Student: A lysine in a surface loop stands out at this site on our target, a phage tail protein from Pseudomonadota. The binder is an antibody Fv.

Target: MPTVTYVTKMFDRLDRICFERYGSTSNQIVEWVIEQNPGIEERGMVLPIGLTISLPEAPKALTAPPVLKTLFLWD

Starting design: VH: EVQLVESGGGLVQPGGSLRLSCAASGFTISDYWMHWVRQAPGKGLEWVASIDPEDGSTSYADSVKGRFTISADTSKNTAYLQMNSLRAEDTAVYYCARLHLVIRVTDEKEPDQNDYWGQGTLVTVSS VL: DIQMTQSPSSLSASVGDRVTITCRASQSISNPLAWYQQKPGKAPKLLIYSASNLASGVPSRFSGSRSGTDFTLTISSLQPEDFATYYCQQNFEYPYTFGQGTKVEIK

Predicted starting complex, target first:
């Protein structure tokens, strides 16, 4: 499975990188990306220029359509 | 087929200058970080410089900062290393490489998880 | 700068042996750690990227792992074509740095 190894640019944000790669800025995706890049969370959401970030293919559970909480919470 | 061909190496006196070229084919260099890596005879590998040819961002090893300049001409699909104030310790085979490091997160093409390296060009700095 | 300390500097092994090479980073580098193979007179060849990902076309007998700042390349059953020099490289942040190399020789 190809993993994208992206080198950050000035003012890159981790949540925006996740959106570009996976189509989502959800905390689940961001937390999973942190697990794939141990220690990167110490750099904050705005990343310094010139860091290499590993962006593997996400598990299907993280890319599944979200369960609509309003359907369940309004019952 | 991805290919990288270095040229411009040779014998030069200390304090001299050389310009290395890295002609790329089979891909567009503005889509990838381009790198120079050198290896002194009988020694290990040393990273020298990198460029993002899309925006011109560069980075250099401390040993060459201020003396070497990496550049790219996207219209010629070629990267360059201008080496000034050469020293004996700059004697090495110089490789041009496209590493597995991308400049954009999104690409409709599948990412390539391999590196591509040229054959190397020898630079000898000697009196 | 991040120093990569590679060990051993050389080893002798027989075809079929399990070979382990270690790299230690002087500080945390996350996962961007590559392993390269280099044969005499040739450019390096990528084996492993992001600590444990096998590069395309590389045999499955090669594997990589990370434990903290310690990285390991393992060849599960050494083949005749595997006698070469191996380098680790951190490419997490500039300046990128290589280990000193490990020469794997025929016993």
């Amino acid at each position: 499975m190809p993993t994208v190894t992206y080198v950050t640019k000035m003012f890159d944000r981790l949540d925006r990188i996740c959106f570009e790669r996976y189509g989502s800025t959800s905390n689940q995706i961001v937390e999973w990306v942190i697990e794939q890049n141990p220690g990167i969370e110490e750099r904050g959401m705005v990343l310094p220029i010139g860091l290499t970030i590993s962006l593997p293919e996400a598990p299907k559970a993280l890319t599944a359509p979200p369960v609509l909480k309003t359907l369940f919470l309004w019952d | 087929e991805v290919q990288l061909v270095e040229s411009g190496g040779g014998l030069v006196q200390p304090g001299g200058s050389l310009r290395l070229s890295c002609a790329a084919s089979g891909f567009t260099i503005s889509d990838y970080w381009m790198h120079w890596v050198r290896q002194a005879p009988g020694k290990g590998l040393e990273w020298v410089a990198s460029i993002d040819p899309e925006d011109g961002s560069t980075s250099y090893a401390d040993s060459v900062k201020g003396r070497f300049t990496i550049s790219a001409d996207t219209s010629k699909n070629t990267a360059y290393l201008q080496m000034n104030s050469l020293r004996a310790e700059d004697t090495a085979v110089y490789y041009c490489a496209r590493l597995h490091l991308v400049i954009r997160v999104t690409d409709e093409k599948e990412p390539d998880q391999n590196d591509y390296w040229g054959q190397g060009t020898l630079v000898t700095v000697s009196s | 700068d991040i120093q990569m300390t590679q060990s051993p500097s050389s080893l002798s092994a027989s075809v079929g042996d399990r070979v382990t090479i270690t790299c230690r980073a002087s500080q945390s580098i996350s996962n961007p750690l590559a392993w390269y193979q280099q044969k005499p007179g040739k450019a390096p060849k990528l084996l492993i990227y992001s600590a444990s990902n096998l590069a395309s076309g590389v045999p499955s007998r090669f594997s990589g792992s990370r434990s903290g700042t310690d990285f390991t390349l393992t060849i599960s059953s050494l083949q005749p074509e595997d006698f070469a020099t191996y380098y680790c490289q951190q490419n997490f942040e500039y300046p990128y740095t290589f280990g000193q190399g490990t020469k794997v020789e025929i016993k």

Tutor: That is target Lys9, numbering each chain sequentially. It forms salt bridges with VH Asp52 and Glu54, while VH CDR-H3 runs along the target's Thr5–Val7 strand and VL CDR-L3 meets its Gly50–Thr52 strand. Every structure and binding outcome here is computed, not measured.

Student: With VH p.His100Val + VH p.Arg104Ile + VL p.Glu93Pro + VL p.Tyr94Leu, does the binder become less sticky?

Tutor: Yes, it is predicted to be far less sticky. VH His100 originally rests on target Thr5, VL Glu93 pairs with target Arg43, and VL Tyr94 covers target Gly50. Proline cannot form that salt bridge, but the candidate has no reliable pose, so the cause is uncertain.

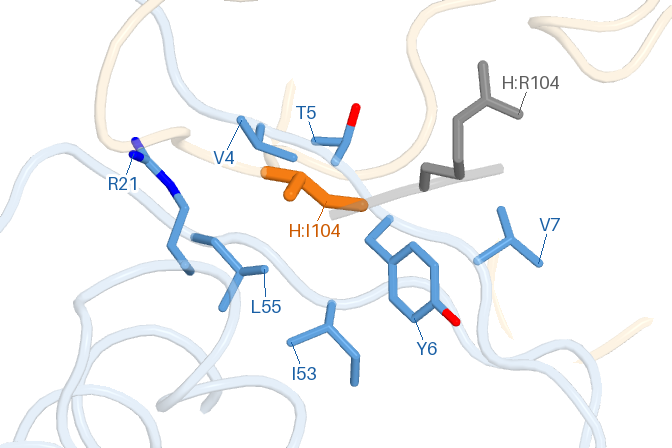
VH p.Arg104Ile overlaid on the earlier pose near target Tyr6, with the old side chain gray, the new orange and target residues blue. Only one of the repeated predictions is pictured each time, with dashes for its possible hydrogen bonds; some don't hold up in repeat predictions, and the text doesn't count them.

Student: Is VH p.Arg104Pro + VL p.Tyr49Ala + VL p.Asn53Glu an upgrade over the working design?

Tutor: No, it's a large predicted downgrade, with no dependable pose. VL framework Tyr49 normally lies against target Thr3 and Thr5, and both it and VL Asn53 hydrogen-bond to Thr3. Alanine removes the ring and hydroxyl, which may contribute.

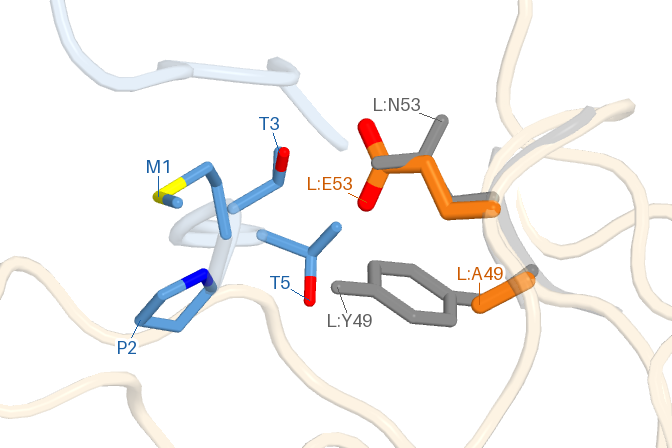
VL p.Tyr49Ala + VL p.Asn53Glu overlaid on the earlier pose beside target Thr3 and Thr5.

Student: Would VH p.Ile103Met + VL p.Asn53Arg + VL p.Tyr94Ser hurt binding?

Tutor: Yes, it's predicted to hurt badly. VH Ile103 only grazes the target, whereas the VL mutations replace a hydrogen-bond partner of target Thr3 and the ring over target Gly50. Without a trustworthy pose, their effects cannot be separated.

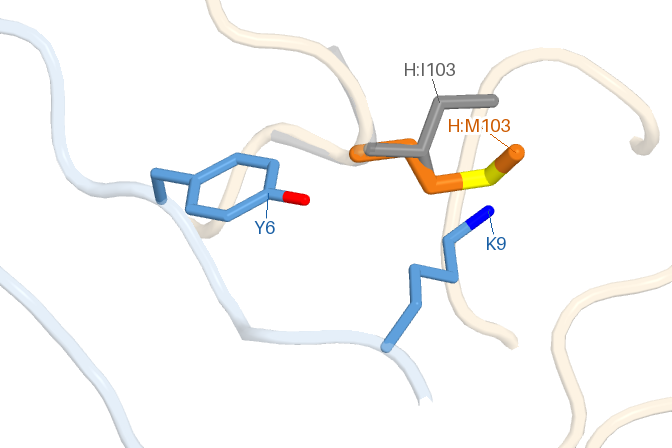
VH p.Ile103Met near target Tyr6 and Lys9.

Student: Is VH p.Asp55Ser + VL p.Asn31Leu + VL p.Glu93Asp favourable or unfavourable?

Tutor: Strongly unfavourable in the prediction, and the pose is unresolved. Leucine's side chain cannot make VL Asn31's hydrogen bond to the target Gln36 backbone. Aspartate keeps the charge facing target Arg43 but has less reach. Either could matter.

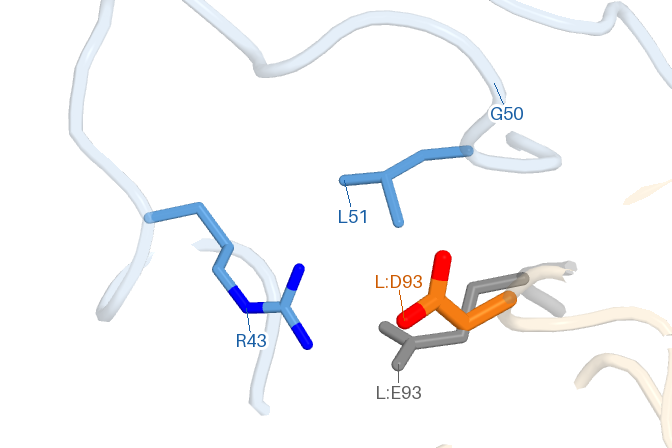
VL p.Glu93Asp overlaid on the earlier pose near target Arg43.

Student: Does VH p.Val102Ser + VH p.Val105Pro + VL p.Pro32Phe + VL p.Phe92Tyr gain or lose affinity?

Tutor: It gains a great deal of predicted affinity and becomes the working design. VL Pro32 touches only target Thr52, but phenylalanine spreads across Thr5, Thr52, Ile53 and Ser54, plausibly filling space between the strands. VH Ser102 keeps the backbone pairing with target Thr5 and Val7. VH Pro105 stays on target Tyr6 and Glu20, trading Arg21 and Leu55 for Ile17. VL Tyr92 keeps target Leu51 and Thr52 but leaves Arg43, and VH His100 lets go of target Thr5. The credit belongs to the set.

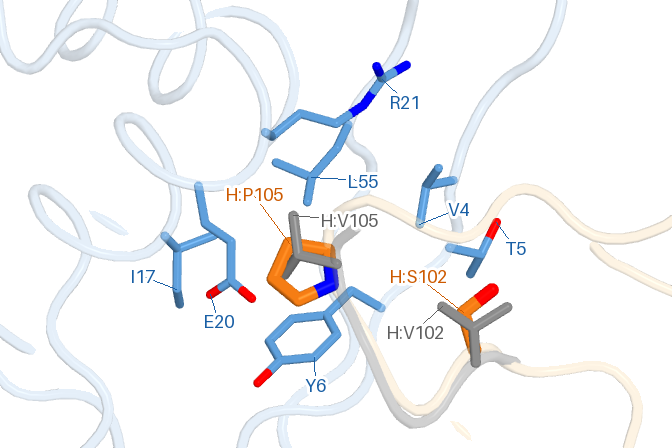
VH p.Val105Pro + VH p.Val102Ser beside target Thr5, Tyr6, Ile17 and Glu20.

Student: With VH p.Leu101Phe + VH p.Asp107Arg + VL p.Tyr92Leu + VL p.Glu93His, would binding suffer?

Tutor: Yes, modelled binding suffers severely, and no convincing pose emerges. The mutations enlarge the VH side chain on target Val7, remove the VL ring on target Leu51 and take away the acid facing target Arg43. Any might be responsible.

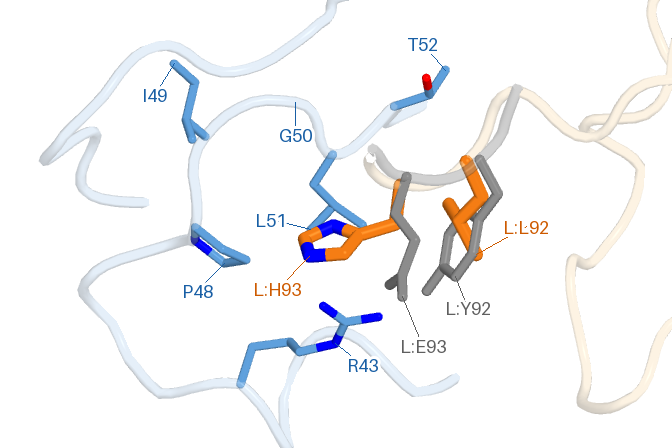
VL p.Tyr92Leu + VL p.Glu93His overlaid on the earlier pose near target Arg43, Leu51 and Thr52.

Student: Does VH p.Trp33Glu + VH p.Glu54Tyr + VH p.Asp55Arg + VH p.Ser59Ile make it less sticky?

Tutor: Yes, far less, by prediction. Glutamate seems a poor substitute for VH Trp33 against hydrophobic target Val7 and Ile49, and arginine puts positive charge near target Lys9. These remain inferences, since the candidate's placement is uncertain.

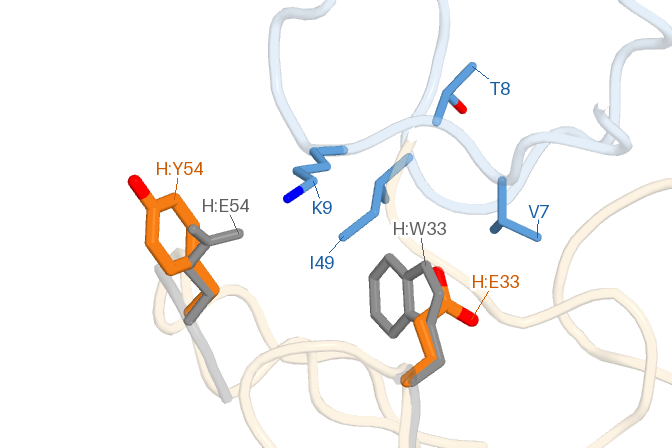
VH p.Trp33Glu + VH p.Glu54Tyr overlaid on the earlier pose near target Val7, Lys9 and Ile49.

Student: Is VH p.Asp52Glu + VH p.Thr58Ile + VH p.Arg104Lys + VL p.Tyr94Phe an upgrade?

Tutor: No, it's a predicted sideways move, so the working design stays. VH Glu52 touches target Lys9 without the salt bridge, while VL Phe94 keeps the backbone bond to target Gly50 and adds contact with Ile49. Loss and gain may cancel. The other two positions remain peripheral.

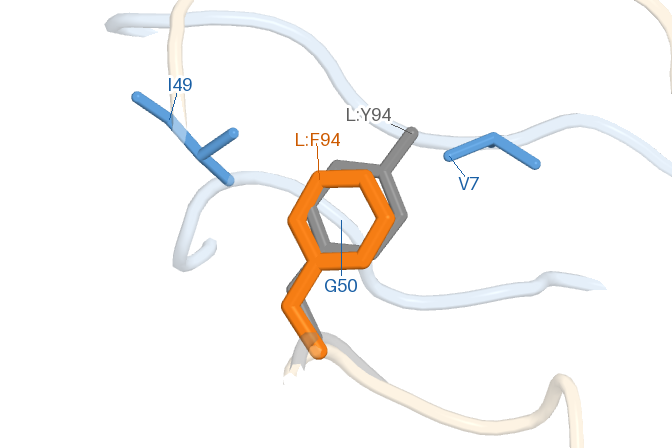
VL p.Tyr94Phe beside target Ile49 and Gly50.

Student: Would VH p.Thr106Ser + VL p.Ser30Asn + VL p.Glu93Gln hurt?

Tutor: No, it should help, according to the prediction, and this becomes the working design. VH Ser106 adds a hydrogen bond to target Glu20, which threonine merely touches. VL Asn30 bonds to the target Pro38 backbone, where serine has no lasting contact in the previous working design. VL Gln93 exchanges the salt bridge to target Arg43 for a hydrogen bond, so that charge appears dispensable here.

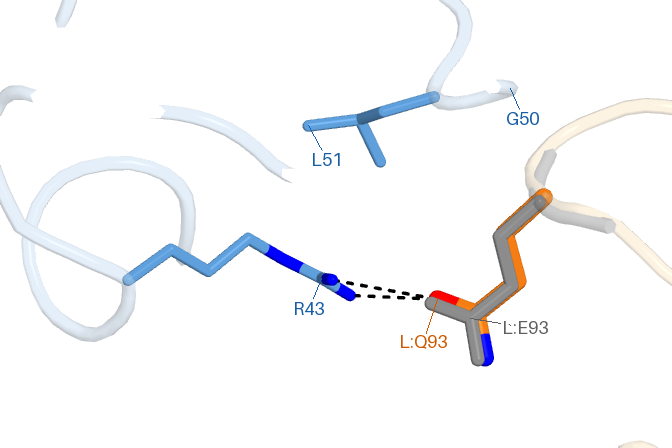
VL p.Glu93Gln beside target Arg43.

Student: Is VH p.Ser57Ile + VH p.Ser102Ala + VH p.Arg104Leu + VH p.Ser106Arg favourable?

Tutor: It's computed to be very unfavourable. VH Ala102 preserves the backbone pairing, but VH Arg106 loses the hydrogen bond to target Glu20 and forms no salt bridge despite its charge. VH Ile57 gains contact with target Lys9 and Ile49, while VH Trp33 leaves Ile49 and the Lys9 salt bridge shifts from VH Glu54 to Asp55. The lost grip on Glu20 may contribute.

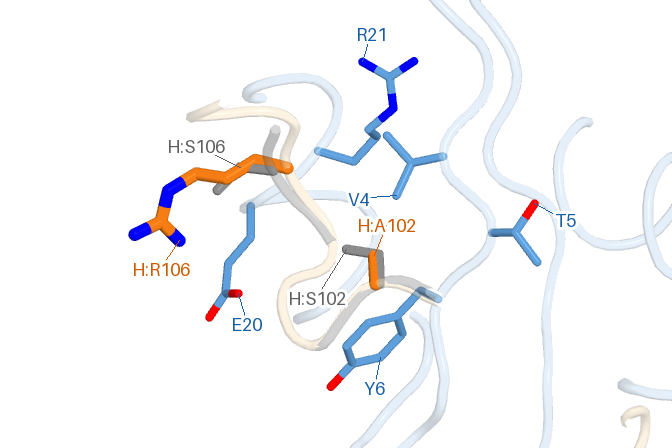
VH p.Ser106Arg + VH p.Ser102Ala near target Thr5, Tyr6, Glu20 and Arg21.

Student: Does VH p.Ile103Trp + VH p.Arg104Ser + VL p.Phe32Ile gain or lose affinity?

Tutor: It loses much of its predicted affinity. VH Trp103 reaches target Val4, Tyr6, Glu20, Arg21 and Leu55 and pairs with the Thr5 backbone, but VH Ser102 loses its strand pairing, suggesting a shifted loop. VL Ile32 retains only target Thr52. The tryptophan's broad contact apparently cannot compensate.

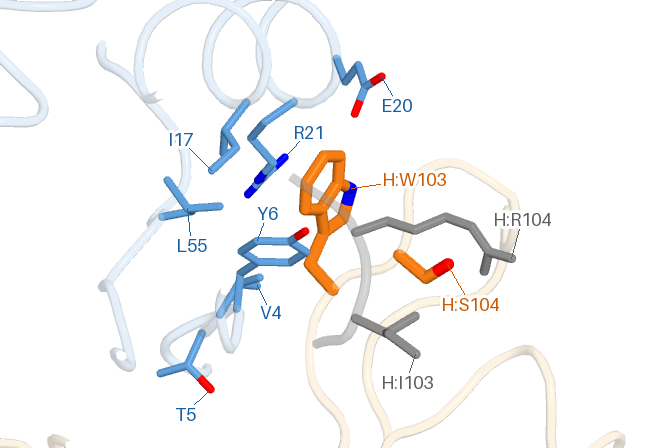
VH p.Ile103Trp + VH p.Arg104Ser near target Thr5, Tyr6 and Glu20, with the old binder overlaid on the new pose.

Student: With VH p.Arg104Ile + VH p.Pro105Tyr + VH p.Ser106Asp + VL p.Tyr92Phe, would binding suffer?

Tutor: Yes, it is expected to suffer greatly. VL Phe92 keeps the tyrosine's contacts, which points toward CDR-H3. There, VH Tyr105 and Asp106 disengage, and VH Ser102 unpairs from target Thr5 and Val7. Aspartate may be repelled by target Glu20.

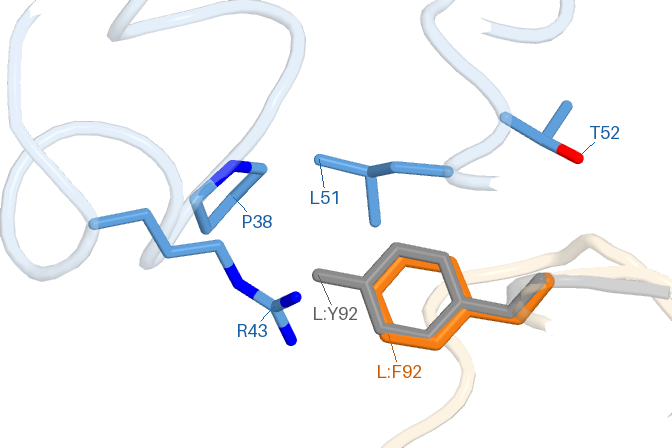
VL p.Tyr92Phe beside target Leu51 and Thr52.

Student: Does VH p.Asp55Glu + VH p.Ser102Arg + VH p.Pro105Ile + VL p.Phe32Ile make it less sticky?

Tutor: Yes, much less in the prediction. VH Glu55 gains a salt bridge to target Lys9, VH Arg102 keeps the backbone pairing, and VH Ile105 adds target Arg21 and Leu55. Yet VL Ile32 again holds only target Thr52, and VL Tyr92 loses a bond to that residue. Losing the phenylalanine is a recurring suspect, though never tested alone.

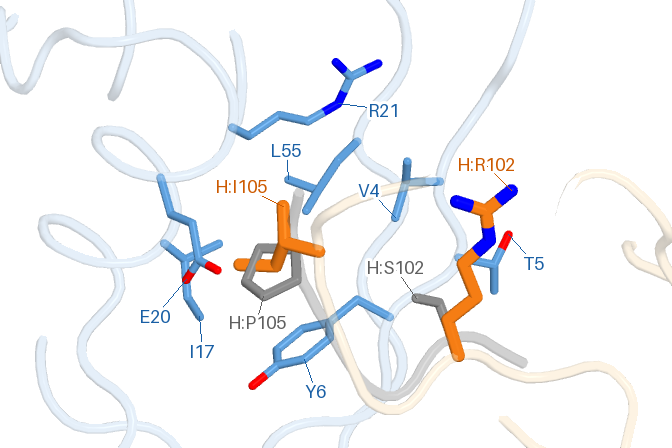
VH p.Pro105Ile + VH p.Ser102Arg near target Val4, Tyr6, Arg21 and Leu55.

Student: Is VH p.Pro105Tyr + VH p.Glu110Tyr + VL p.Tyr94His an upgrade?

Tutor: No, it's a predicted downgrade. VH Tyr105 contacts more of the target than proline and hydrogen-bonds to target Glu20, but VH Ser102 again unpairs and VH Arg104 approaches the like-charged target Lys9. VL His94 keeps its hold on target Gly50, and VH position 110 stays unengaged. The bulky ring at VH 105 may displace the loop.

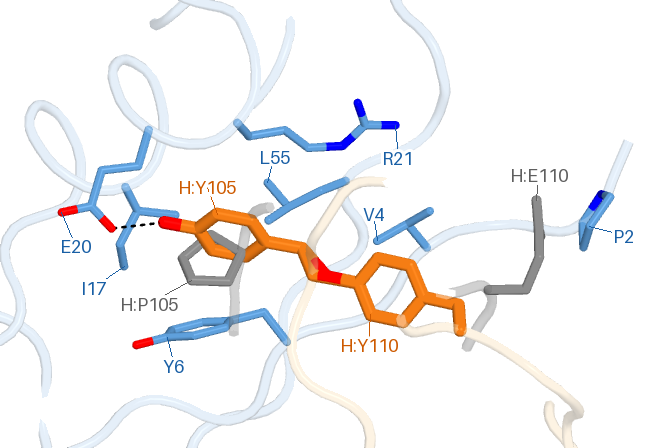
VH p.Pro105Tyr + VH p.Glu110Tyr, shown with target Tyr6, Ile17, Glu20 and Arg21.

Student: Would VH p.Asp52Glu + VH p.Ser102Asp + VH p.Pro105Ile + VH p.Ser106Thr hurt?

Tutor: Yes, it's predicted to hurt. VH Glu52 keeps the salt bridge to target Lys9, but VH Asp102 comes off the target strand, VH Thr106 leaves target Glu20, and VH Ile105 trades target Ile17 for Arg21. A looser CDR-H3 is the likely explanation.

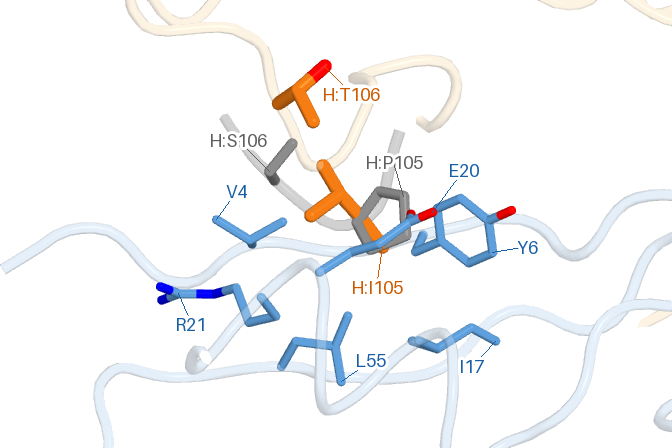
VH p.Pro105Ile + VH p.Ser106Thr near target Tyr6, Ile17, Glu20 and Arg21.

Student: Which design comes out best overall?

Tutor: The one carrying VH p.Val102Ser + VH p.Val105Pro + VH p.Thr106Ser + VL p.Ser30Asn + VL p.Pro32Phe + VL p.Phe92Tyr + VL p.Glu93Gln. Its predicted binding is far better than the start's, with moderate confidence in the interface.

Final design: VH: EVQLVESGGGLVQPGGSLRLSCAASGFTISDYWMHWVRQAPGKGLEWVASIDPEDGSTSYADSVKGRFTISADTSKNTAYLQMNSLRAEDTAVYYCARLHLSIRPSDEKEPDQNDYWGQGTLVTVSS VL: DIQMTQSPSSLSASVGDRVTITCRASQSINNFLAWYQQKPGKAPKLLIYSASNLASGVPSRFSGSRSGTDFTLTISSLQPEDFATYYCQQNYQYPYTFGQGTKVEIK

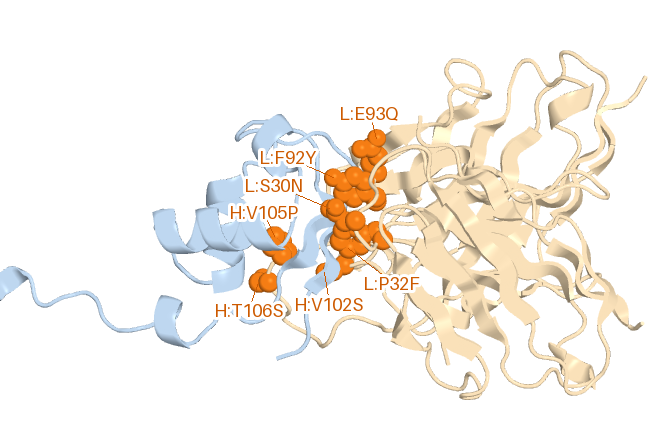
The final complex, with the target pale blue, the binder pale orange and side chains that differ from the start as orange spheres.

Student: What does this target want from a binder?

Tutor: The predictions favor backbone pairing on two strands: VH 102, here serine, with target Thr5 and Val7, and VL 92 and 94, both aromatic, with target Thr52 and Gly50. They favor phenylalanine at VL 32 between those strands, hydrophobic VH Trp33 and Leu101 on target Val7, and acids at VH 52 and 54 for target Lys9. Compact VH Pro105 and Ser106 suit target Tyr6, Ile17 and Glu20, while amides at VL 30 and 93 suit the target's Pro38 backbone and Arg43.

Since no mutation is tested alone, the warnings are tentative: avoid shrinking VL Phe32, placing charge at VH 106, or adding CDR-H3 bulk that gains contacts at the expense of strand pairing.